The starting design was a 72-residue minibinder with four helices, directed at the site-specific tyrosine recombinase XerC from Isoptericola dokdonensis.

Target sequence: MNDRFLTRDELHAICRHLDGEHLAMTLLLTGTDLRWGEAAGLHRARVDPDRRVLDVLETWSVRGVHMKPYPKGRRRRQVPIPAWIDLAQLQQPAASADCGYEHIEGRCPGALLLATSSGTIVEHAKFSKAFAAAVRAADVGRVRVHDLRHTYASWLIQGGRPLAEVGKLLGHVSPITTQRYAHLAEVDADDILAALGPGPEMAPVPGGSTSSPPVVHGGLLSAERFYALDGVDVG

Starting design: SEARTAIRYGLAYFMWLEARSNDDDDDDDDDYGSSYGHLSLADMIKMTRKFLESQGFSPEAIEAAIAIIRLL

Backbone model:
């Protein structure tokens, strides 16, 4: 199936047909890349409104019908909350000492961040139905709930941040993986593209009077343009 | 440059997919109906190519980005 990468206008169009906890959930999922159980099980105590971050320390298990803590060093992470998410709308008053649901381990840290008007957890089936109806009403084509995570990734990448910062936000725990990506991002792309030459079409491009070859940044030194031609391995 | 931007976009999106594919012990419960567990290299490249296409990059820039990704 086609992954969708929503524009801000398309998300806004969908959101016009959502309200309450379903609107809040849509914004949270898109702005934080949380898994469903992480978002539905997010407790108010895990959100720092002054720093605009949240801590992912447990998840709601739909099948287990309980809160399941993440082991230390596994999926525990801190996630920034984008400015366009209204924390006042998310931060419902909570007087109770717990969220009302079983925790496999540990003590409940208090009320949920997102709850229905009756104080219960947001149910995936009800959310999916409301979201699908909102997508149809918005007339933005086919959009799945999962496409909110693809949309998060696309917006993060479009922001132009250094690849190392993107790696931190994505939750990489391997320094080797992050180092590999950072190293490749420092490679001069213009030199690599020059060495690779034209794409899969094997006919050479005569003189560049037609569609342009890939843009070569920095005005490549002609001699260095082909340094690695003999050493280039396609594939 | 277009090619440089495509390489950055492709590496970033591929990295995002890899992070999600490595969530093996998320036995989830992720009711999105989606599973990123055990994405093959070929799957991740295909998805990255679709992402780059959605961003409007030329075929030449996209294949340059894929070539760099294959160096991982």
């Amino acid at each position: 199936m086609n992954d969708r990468f929503l524009t801000r206008d398309e998300l806004h169009a969908i959101c016009r047909h959502l309200d309450g906890e379903h609107l809040a959930m849509t914004l949270l999922l898109t702005g934080t890349d949380l898994r469903w159980g992480e978002a539905a099980g997010l407790h108010r105590a895990r959100v720092d409104p002054d720093r605009r971050v949240l801590d992912v320390l447990e998840t709601w298990s739909v099948r287990g019908v309980h809160m399941k803590p993440y082991p230390k060093g596994r999926r525990r992470r801190q996630v920034p909350i984008p400015a366009w998410i209204d924390l006042a709308q998310l931060q419902q008053p909570a007087a109770s000492a717990d969220c009302g649901y079983e925790h496999i381990e540990g003590r409940c840290p208090g009320a949920l961040l997102l709850a229905t008007s009756s104080g219960t957890i947001v149910e995936h089936a009800k959310f999916s139905k409301a979201f699908a109806a909102a997508v149809r009403a918005a007339d933005v084509g086919r959009v799945r709930v999962h496409d909110l995570r693809h949309t998060y990734a696309s917006w993060l990448i479009q922001g132009g941040r250094p690849l190392a910062e993107v790696g931190k936000l994505l939750g990489h725990v391997s320094p080797i993986t992050t180092q590999r990506y950072a190293h490749l991002a420092e490679v001069d792309a213009d030199d690599i593209l020059a060495a690779l030459g034209p794409g899969p079409e094997m006919a050479p491009v005569p003189g560049g009077s037609t569609s342009s070859p890939p843009v070569v940044h920095g005005g490549l030194l002609s001699a260095e343009r082909f340094y690695a031609l003999d050493g280039v391995d396609v594939g | 440059s277009e090619a440089r931007t495509a390489i950055r976009y492709g590496l970033a999106y591929f990295m995002w997919l890899e992070a999600r594919s490595n969530d093996d012990d998320d036995d989830d419960d992720d009711d999105y109906g989606s599973s990123y567990g055990h994405l093959s290299l070929a799957d991740m490249i295909k998805m990255t190519r679709k992402f780059l296409e959605s961003q409007g990059f030329s075929p030449e820039a996209i294949e340059a980005a894929i070539a760099i990704i294959r160096l991982l």

The binder's first helix lay across a largely hydrophobic target surface that included I157, L163, L170 and Y181. An aspartate-rich stretch followed, near target R35 and R75. The second helix placed tyrosines against target H146, R149 and H150, the third met target F5 and I157, and the binder's C-terminal end rested on target L184 and I192.

All structures and effects here were computed, not measured, with each outcome drawn from a comparison of predicted interfaces. Each variant was built on the best design up to that point, called the parent.

## Variant 1: position 23

For D23->E, the predicted call was essentially no change in binding. The longer binder side chain kept the salt bridge to target R35 and added one to target R149, while the backbone hydrogen bond to target R75 disappeared. These changes may have offset each other. The parent was retained.

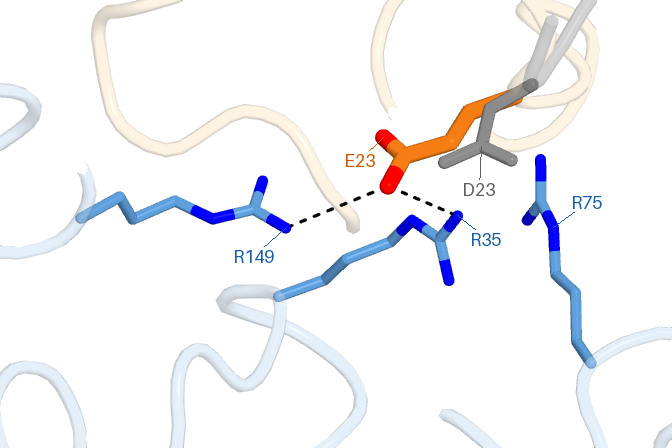
D23->E with target R35, R75 and R149; the old side chain is gray, the new one orange and target residues blue. The close-ups each come from a single predicted structure, whose polar contacts are dashed; only those that persist from model to model count as bonds in the text.

## Variant 2: position 51

The F51->L variant was compared with the parent, and its predicted binding was much worse. Binder F51 had packed against target F5, S154 and I157. Leucine missed I157 and the pose shifted, with binder S54 leaving target F5 and binder L11 leaving target L163. Hydrophobicity alone seemed insufficient here, perhaps because spanning the patch took a broad aromatic ring.

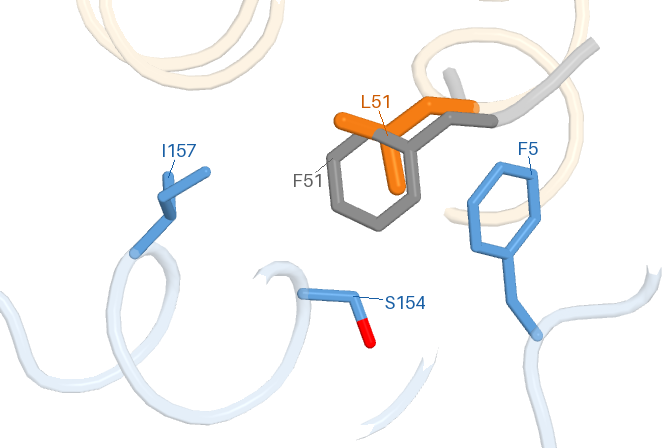
F51->L with target F5, S154 and I157.

## Variant 3: positions 18, 31, 36 and 51

Introducing E18->G + D31->E + Y36->W + F51->D was predicted to lower binding sharply. The variant could not be placed reliably, so only the old contacts offered clues. Binder E18 and Y36 had hydrogen-bonded to target Y181 and H150, respectively, while binder D31 had only grazed target H124. Putting a charge at binder position 51, against a mostly nonpolar patch, was a plausible cause, as was a helix-weakening glycine, but neither was isolated.

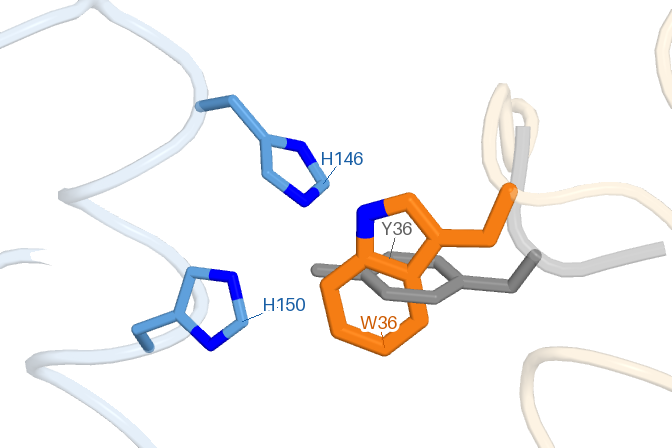
Y36->W with target H146 and H150, the variant overlaid on the parent's pose.

## Variant 4: positions 4, 24, 30 and 35

With R4->Q + D24->W + D30->N + S35->Y, the prediction was stronger binding, and this variant became the parent. Binder Q4 traded a salt bridge with target D188 for a hydrogen bond to the backbone of target V187. Binder W24 hydrogen-bonded to target R75 through its backbone.

Two binder positions that had lacked steady contacts also joined in: N30 packed on target H124, and Y35 packed on target H146 and hydrogen-bonded to target D3. The broader interface may explain the gain, though no single mutation could be credited.

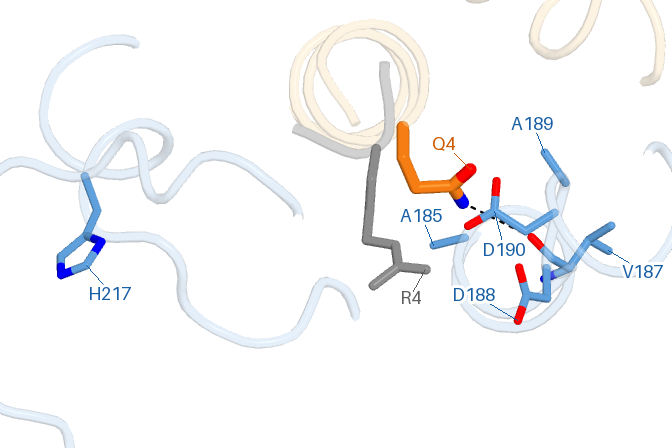
R4->Q with nearby target residues, including V187, D188 and A189.

## Variant 5: position 8

The R8->Q variant was judged about equal to the parent in predicted binding. Binder R8 had only brushed target R161 and L163, and glutamine made similarly faint contact with target L163 and A185. Farther away, the acidic stretch lost some contacts with target R75 and gained others with target R35. Position 8 appeared peripheral, and the mutation was not kept.

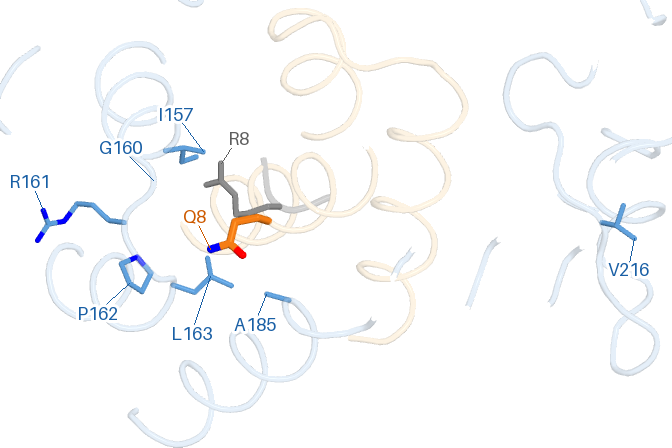
R8->Q with nearby target residues, including R161, L163 and A185.

## Variant 6: position 20

Introducing R20->Y lowered predicted binding. Binder R20 had sat close to the like charge of target R149, and tyrosine replaced that repulsion with packing and a hydrogen bond. However, it gave up a salt bridge to target D33 and a hydrogen bond to the backbone of target L170. Binder D23 also lost contacts with target R35. The arginine's interactions apparently outweighed the cost of its positive neighbor.

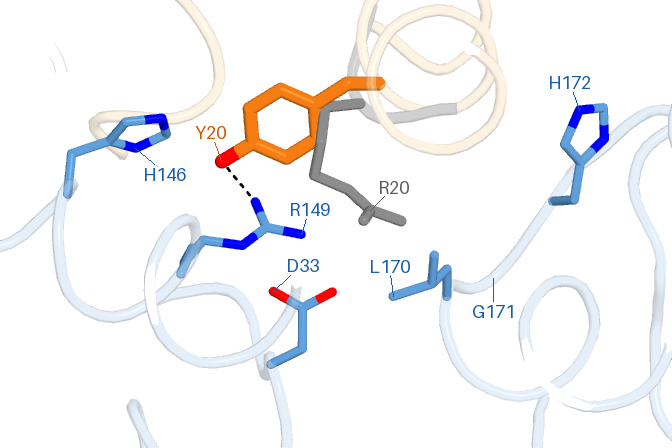
R20->Y with nearby target residues, including D33, R149 and L170.

## Variant 7: positions 23, 36, 50 and 51

For D23->Q + Y36->T + K50->F + F51->I, the predicted call was a large loss of binding. No dependable pose emerged. The mutations removed the charge through which binder D23 had paired with target R35 and R75, along with the rings that binder Y36 and F51 had laid on target H150 and F5. Binder K50 had made little contact. The outcome fitted a need for an aromatic at position 51, without separating it from the other changes.

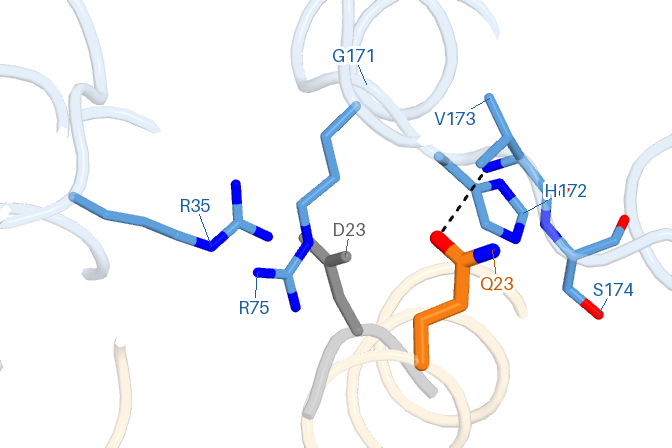
D23->Q with nearby target residues, including R35, R75 and H172.

## Variant 8: position 33

Set against the parent, the G33->D variant was predicted to bind better. The glycine had made no steady target contact. The new binder aspartate formed a salt bridge with target R149, packed on target R35 and hydrogen-bonded to the backbone of target W36. Binder Y35 also gained packing on target H150. A short carboxylate probably suited this spot because it could meet both a positive charge and a backbone donor. This variant became the parent.

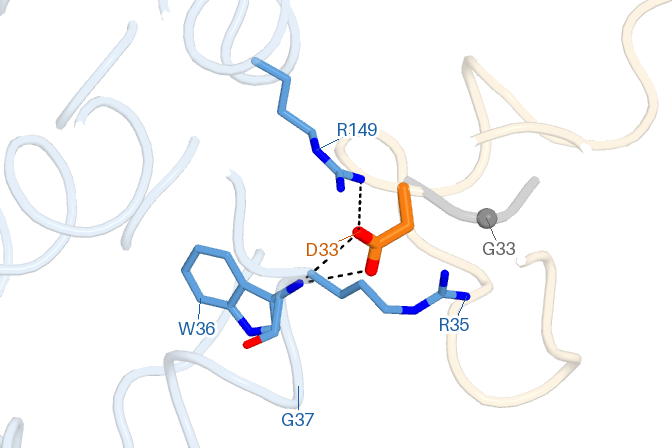
G33->D with target R35, W36, G37 and R149.

## Variant 9: position 12

Introducing A12->P was expected to weaken binding. Binder A12 had packed on target I157, and proline additionally reached target L163, V166 and H172. Yet the pose shifted, and binder L11, F14 and M15 lost packing on target A185, Y181 and G167, respectively. Proline cannot donate a backbone hydrogen bond, so in mid-helix it probably disturbed the surrounding binding face despite its own extra contacts.

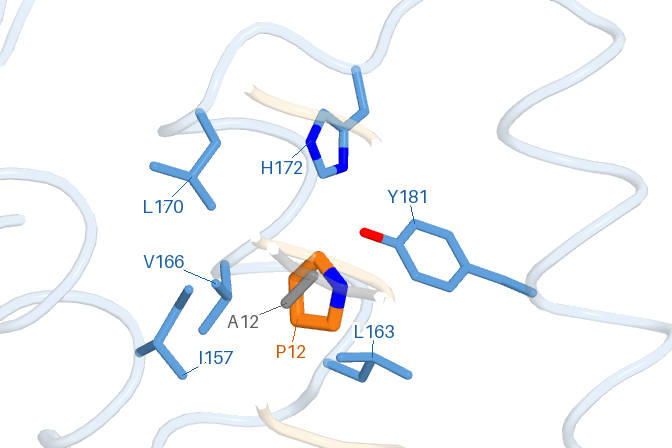
A12->P with nearby target residues, including I157, L163, V166 and H172.

## Variant 10: position 23

On the current parent, D23->E left predicted binding about the same. Binder D23 had formed salt bridges with target R35 and R75. Glutamate paired with target R149 instead, while packing on target R35 and keeping the backbone hydrogen bond to target R75. As in variant 1, this cluster of arginines seemed to accept either acid. Aspartate stayed.

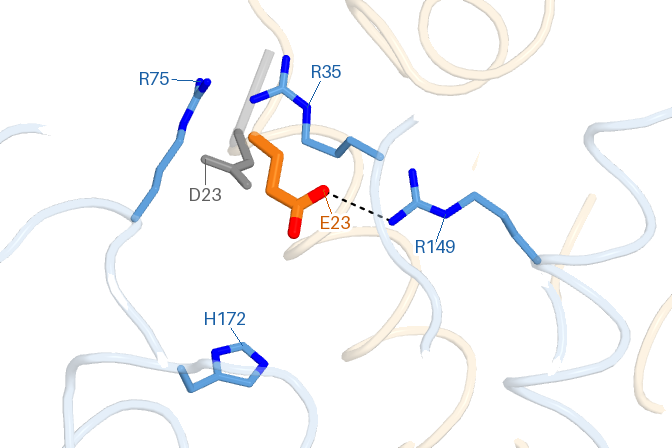
D23->E with target R35, R75, R149 and H172.

## Variant 11: position 19

The A19->S variant was judged comparable to the parent in predicted binding. Binder A19 had packed on target L170, which the more polar serine only skimmed. Binder F14 lost its packing on target Y181, while binder D26 gained a salt bridge to target R63. The alanine contact appeared minor or easily compensated, and the parent stood.

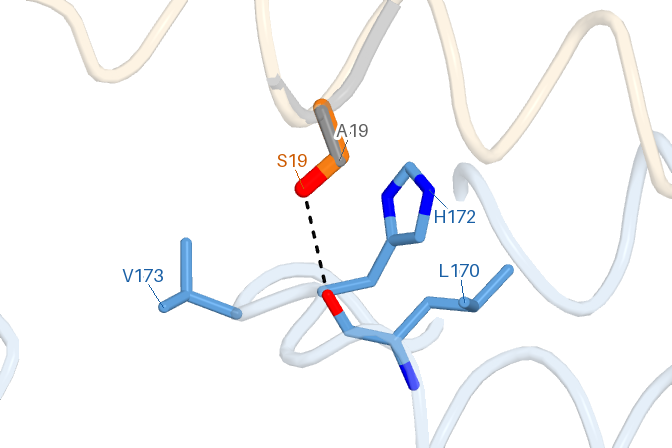
A19->S with target L170, H172 and V173.

## Variant 12: position 4

Introducing Q4->P was predicted to leave binding intact. Both binder residues packed on target A189, as the original arginine had. Unlike position 12, this site lay in the first turn of the helix, where proline is usually easier to accommodate. With no advantage predicted, glutamine remained.

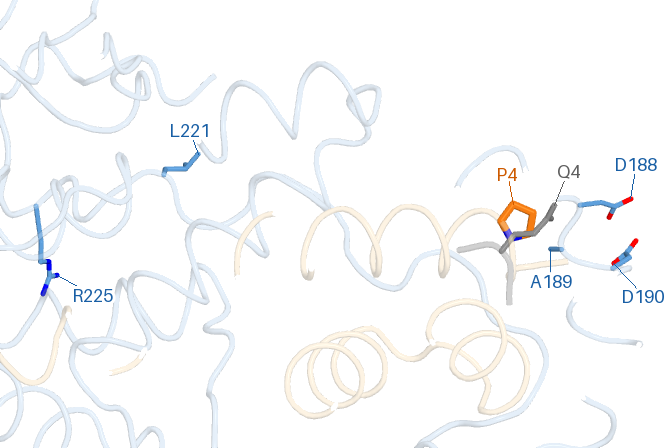
Q4->P with nearby target residues, including D188, A189 and D190.

## Variant 13: positions 9, 27, 32 and 71

For Y9->I + D27->Q + Y32->F + L71->I, the prediction was reduced binding. Binder Y32 had hydrogen-bonded to the backbone of target L34 and packed among target L29, R35, W36, V145, H146 and R149. Phenylalanine touched only target W36 and H124, suggesting that the hydroxyl had helped seat the ring.

Binder I9 also kept target I157 but lost Q158, and binder Q27 gave up a hydrogen bond to target S61 and a salt bridge to target K68. Position 71 contributed little contact either way. Any of the losses could have mattered.

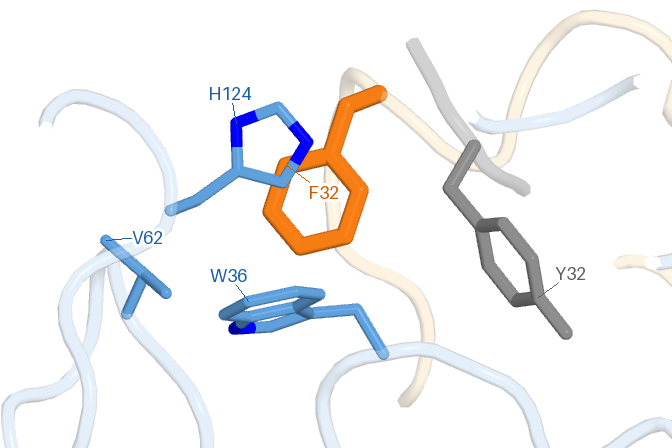
Y32->F with target W36, V62 and H124, the parent overlaid on the new pose.

## Variant 14: position 8

The R8->Q variant, rebuilt on the current parent, was again judged equivalent in predicted binding. Both binder side chains made only glancing contact with target L163, and glutamine also grazed target A185. This supported a marginal role for the position, and arginine stayed.

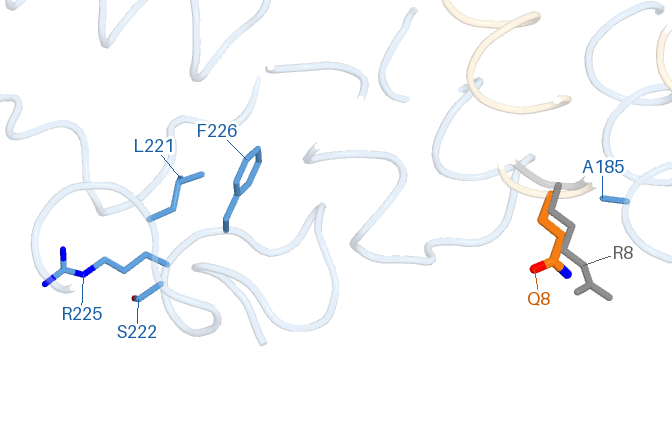
R8->Q with nearby target residues, including A185, L221 and R225.

## Variant 15: positions 11, 15, 26 and 33

Introducing L11->F + M15->F + D26->Q + D33->S greatly reduced predicted binding. The pose shifted, and both new phenylalanines touched target Y181 but missed target L163. Binder position 11 also lost target L184, and position 15 lost target V166 and G167. The rigid rings may have fitted this surface less well than the aliphatic chains.

Binder S33 lacked the aspartate's salt bridge to target R149 and its hydrogen bond to target W36, while position 26 remained barely engaged. The separate costs could not be untangled.

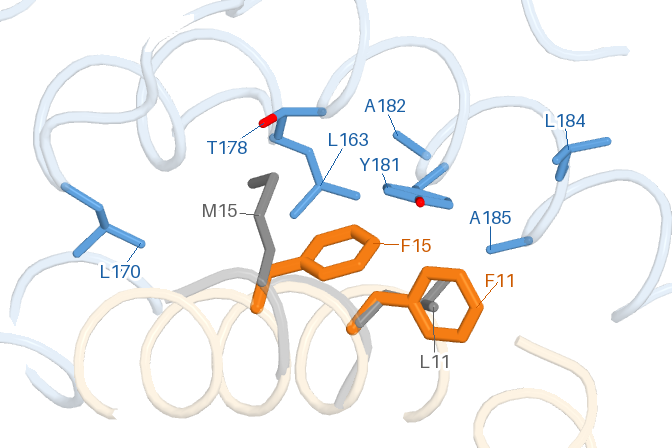
M15->F and L11->F with nearby target residues, including L163, Y181, L184 and A185.

## What the predictions favored

The best design was variant 8, carrying R4->Q + D24->W + D30->N + G33->D + S35->Y. It was predicted to bind better than the start, and its interface was modelled with confidence.

Final design: SEAQTAIRYGLAYFMWLEARSNDWDDDDDNDYDSYYGHLSLADMIKMTRKFLESQGFSPEAIEAAIAIIRLL

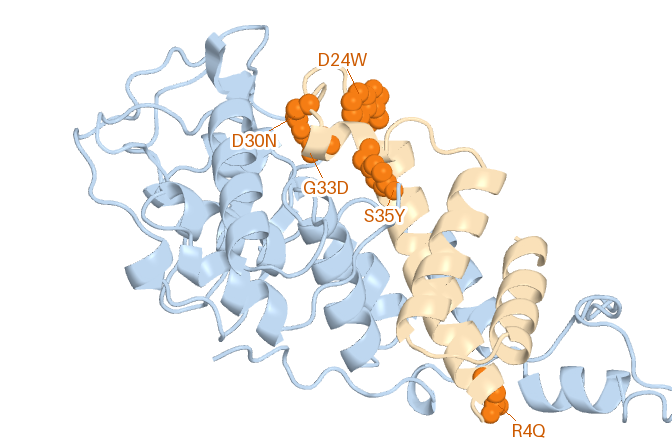
The final complex, with the target pale blue, the binder pale orange and side chains that differ from the start as orange spheres.

Single mutations gave the clearest guidance. The predictions favored phenylalanine at binder position 51 against target F5, S154 and I157, aspartate at 33 against target R149 and W36, and arginine at 20 against target D33. At binder position 12, alanine was preferred to proline.

Grouped mutations suggested, less firmly, keeping aliphatic side chains at binder positions 11 and 15 near target L163, and tyrosines at 32, 35 and 36 around target H146, R149 and H150. Binder Y13 and W16 packed extensively in the same region but were never varied. Either acid served at binder position 23 beside the target's arginines, and positions 4, 8 and 19 tolerated the single substitutions tried.

The predictions argued against shrinking binder F51, placing proline in the middle of the first helix, or giving up the salt bridge of binder R20 to relieve a nearby like charge. More tentatively, they disfavored replacing the aliphatic side chains at 11 and 15 with rings or removing the hydroxyl of binder Y32.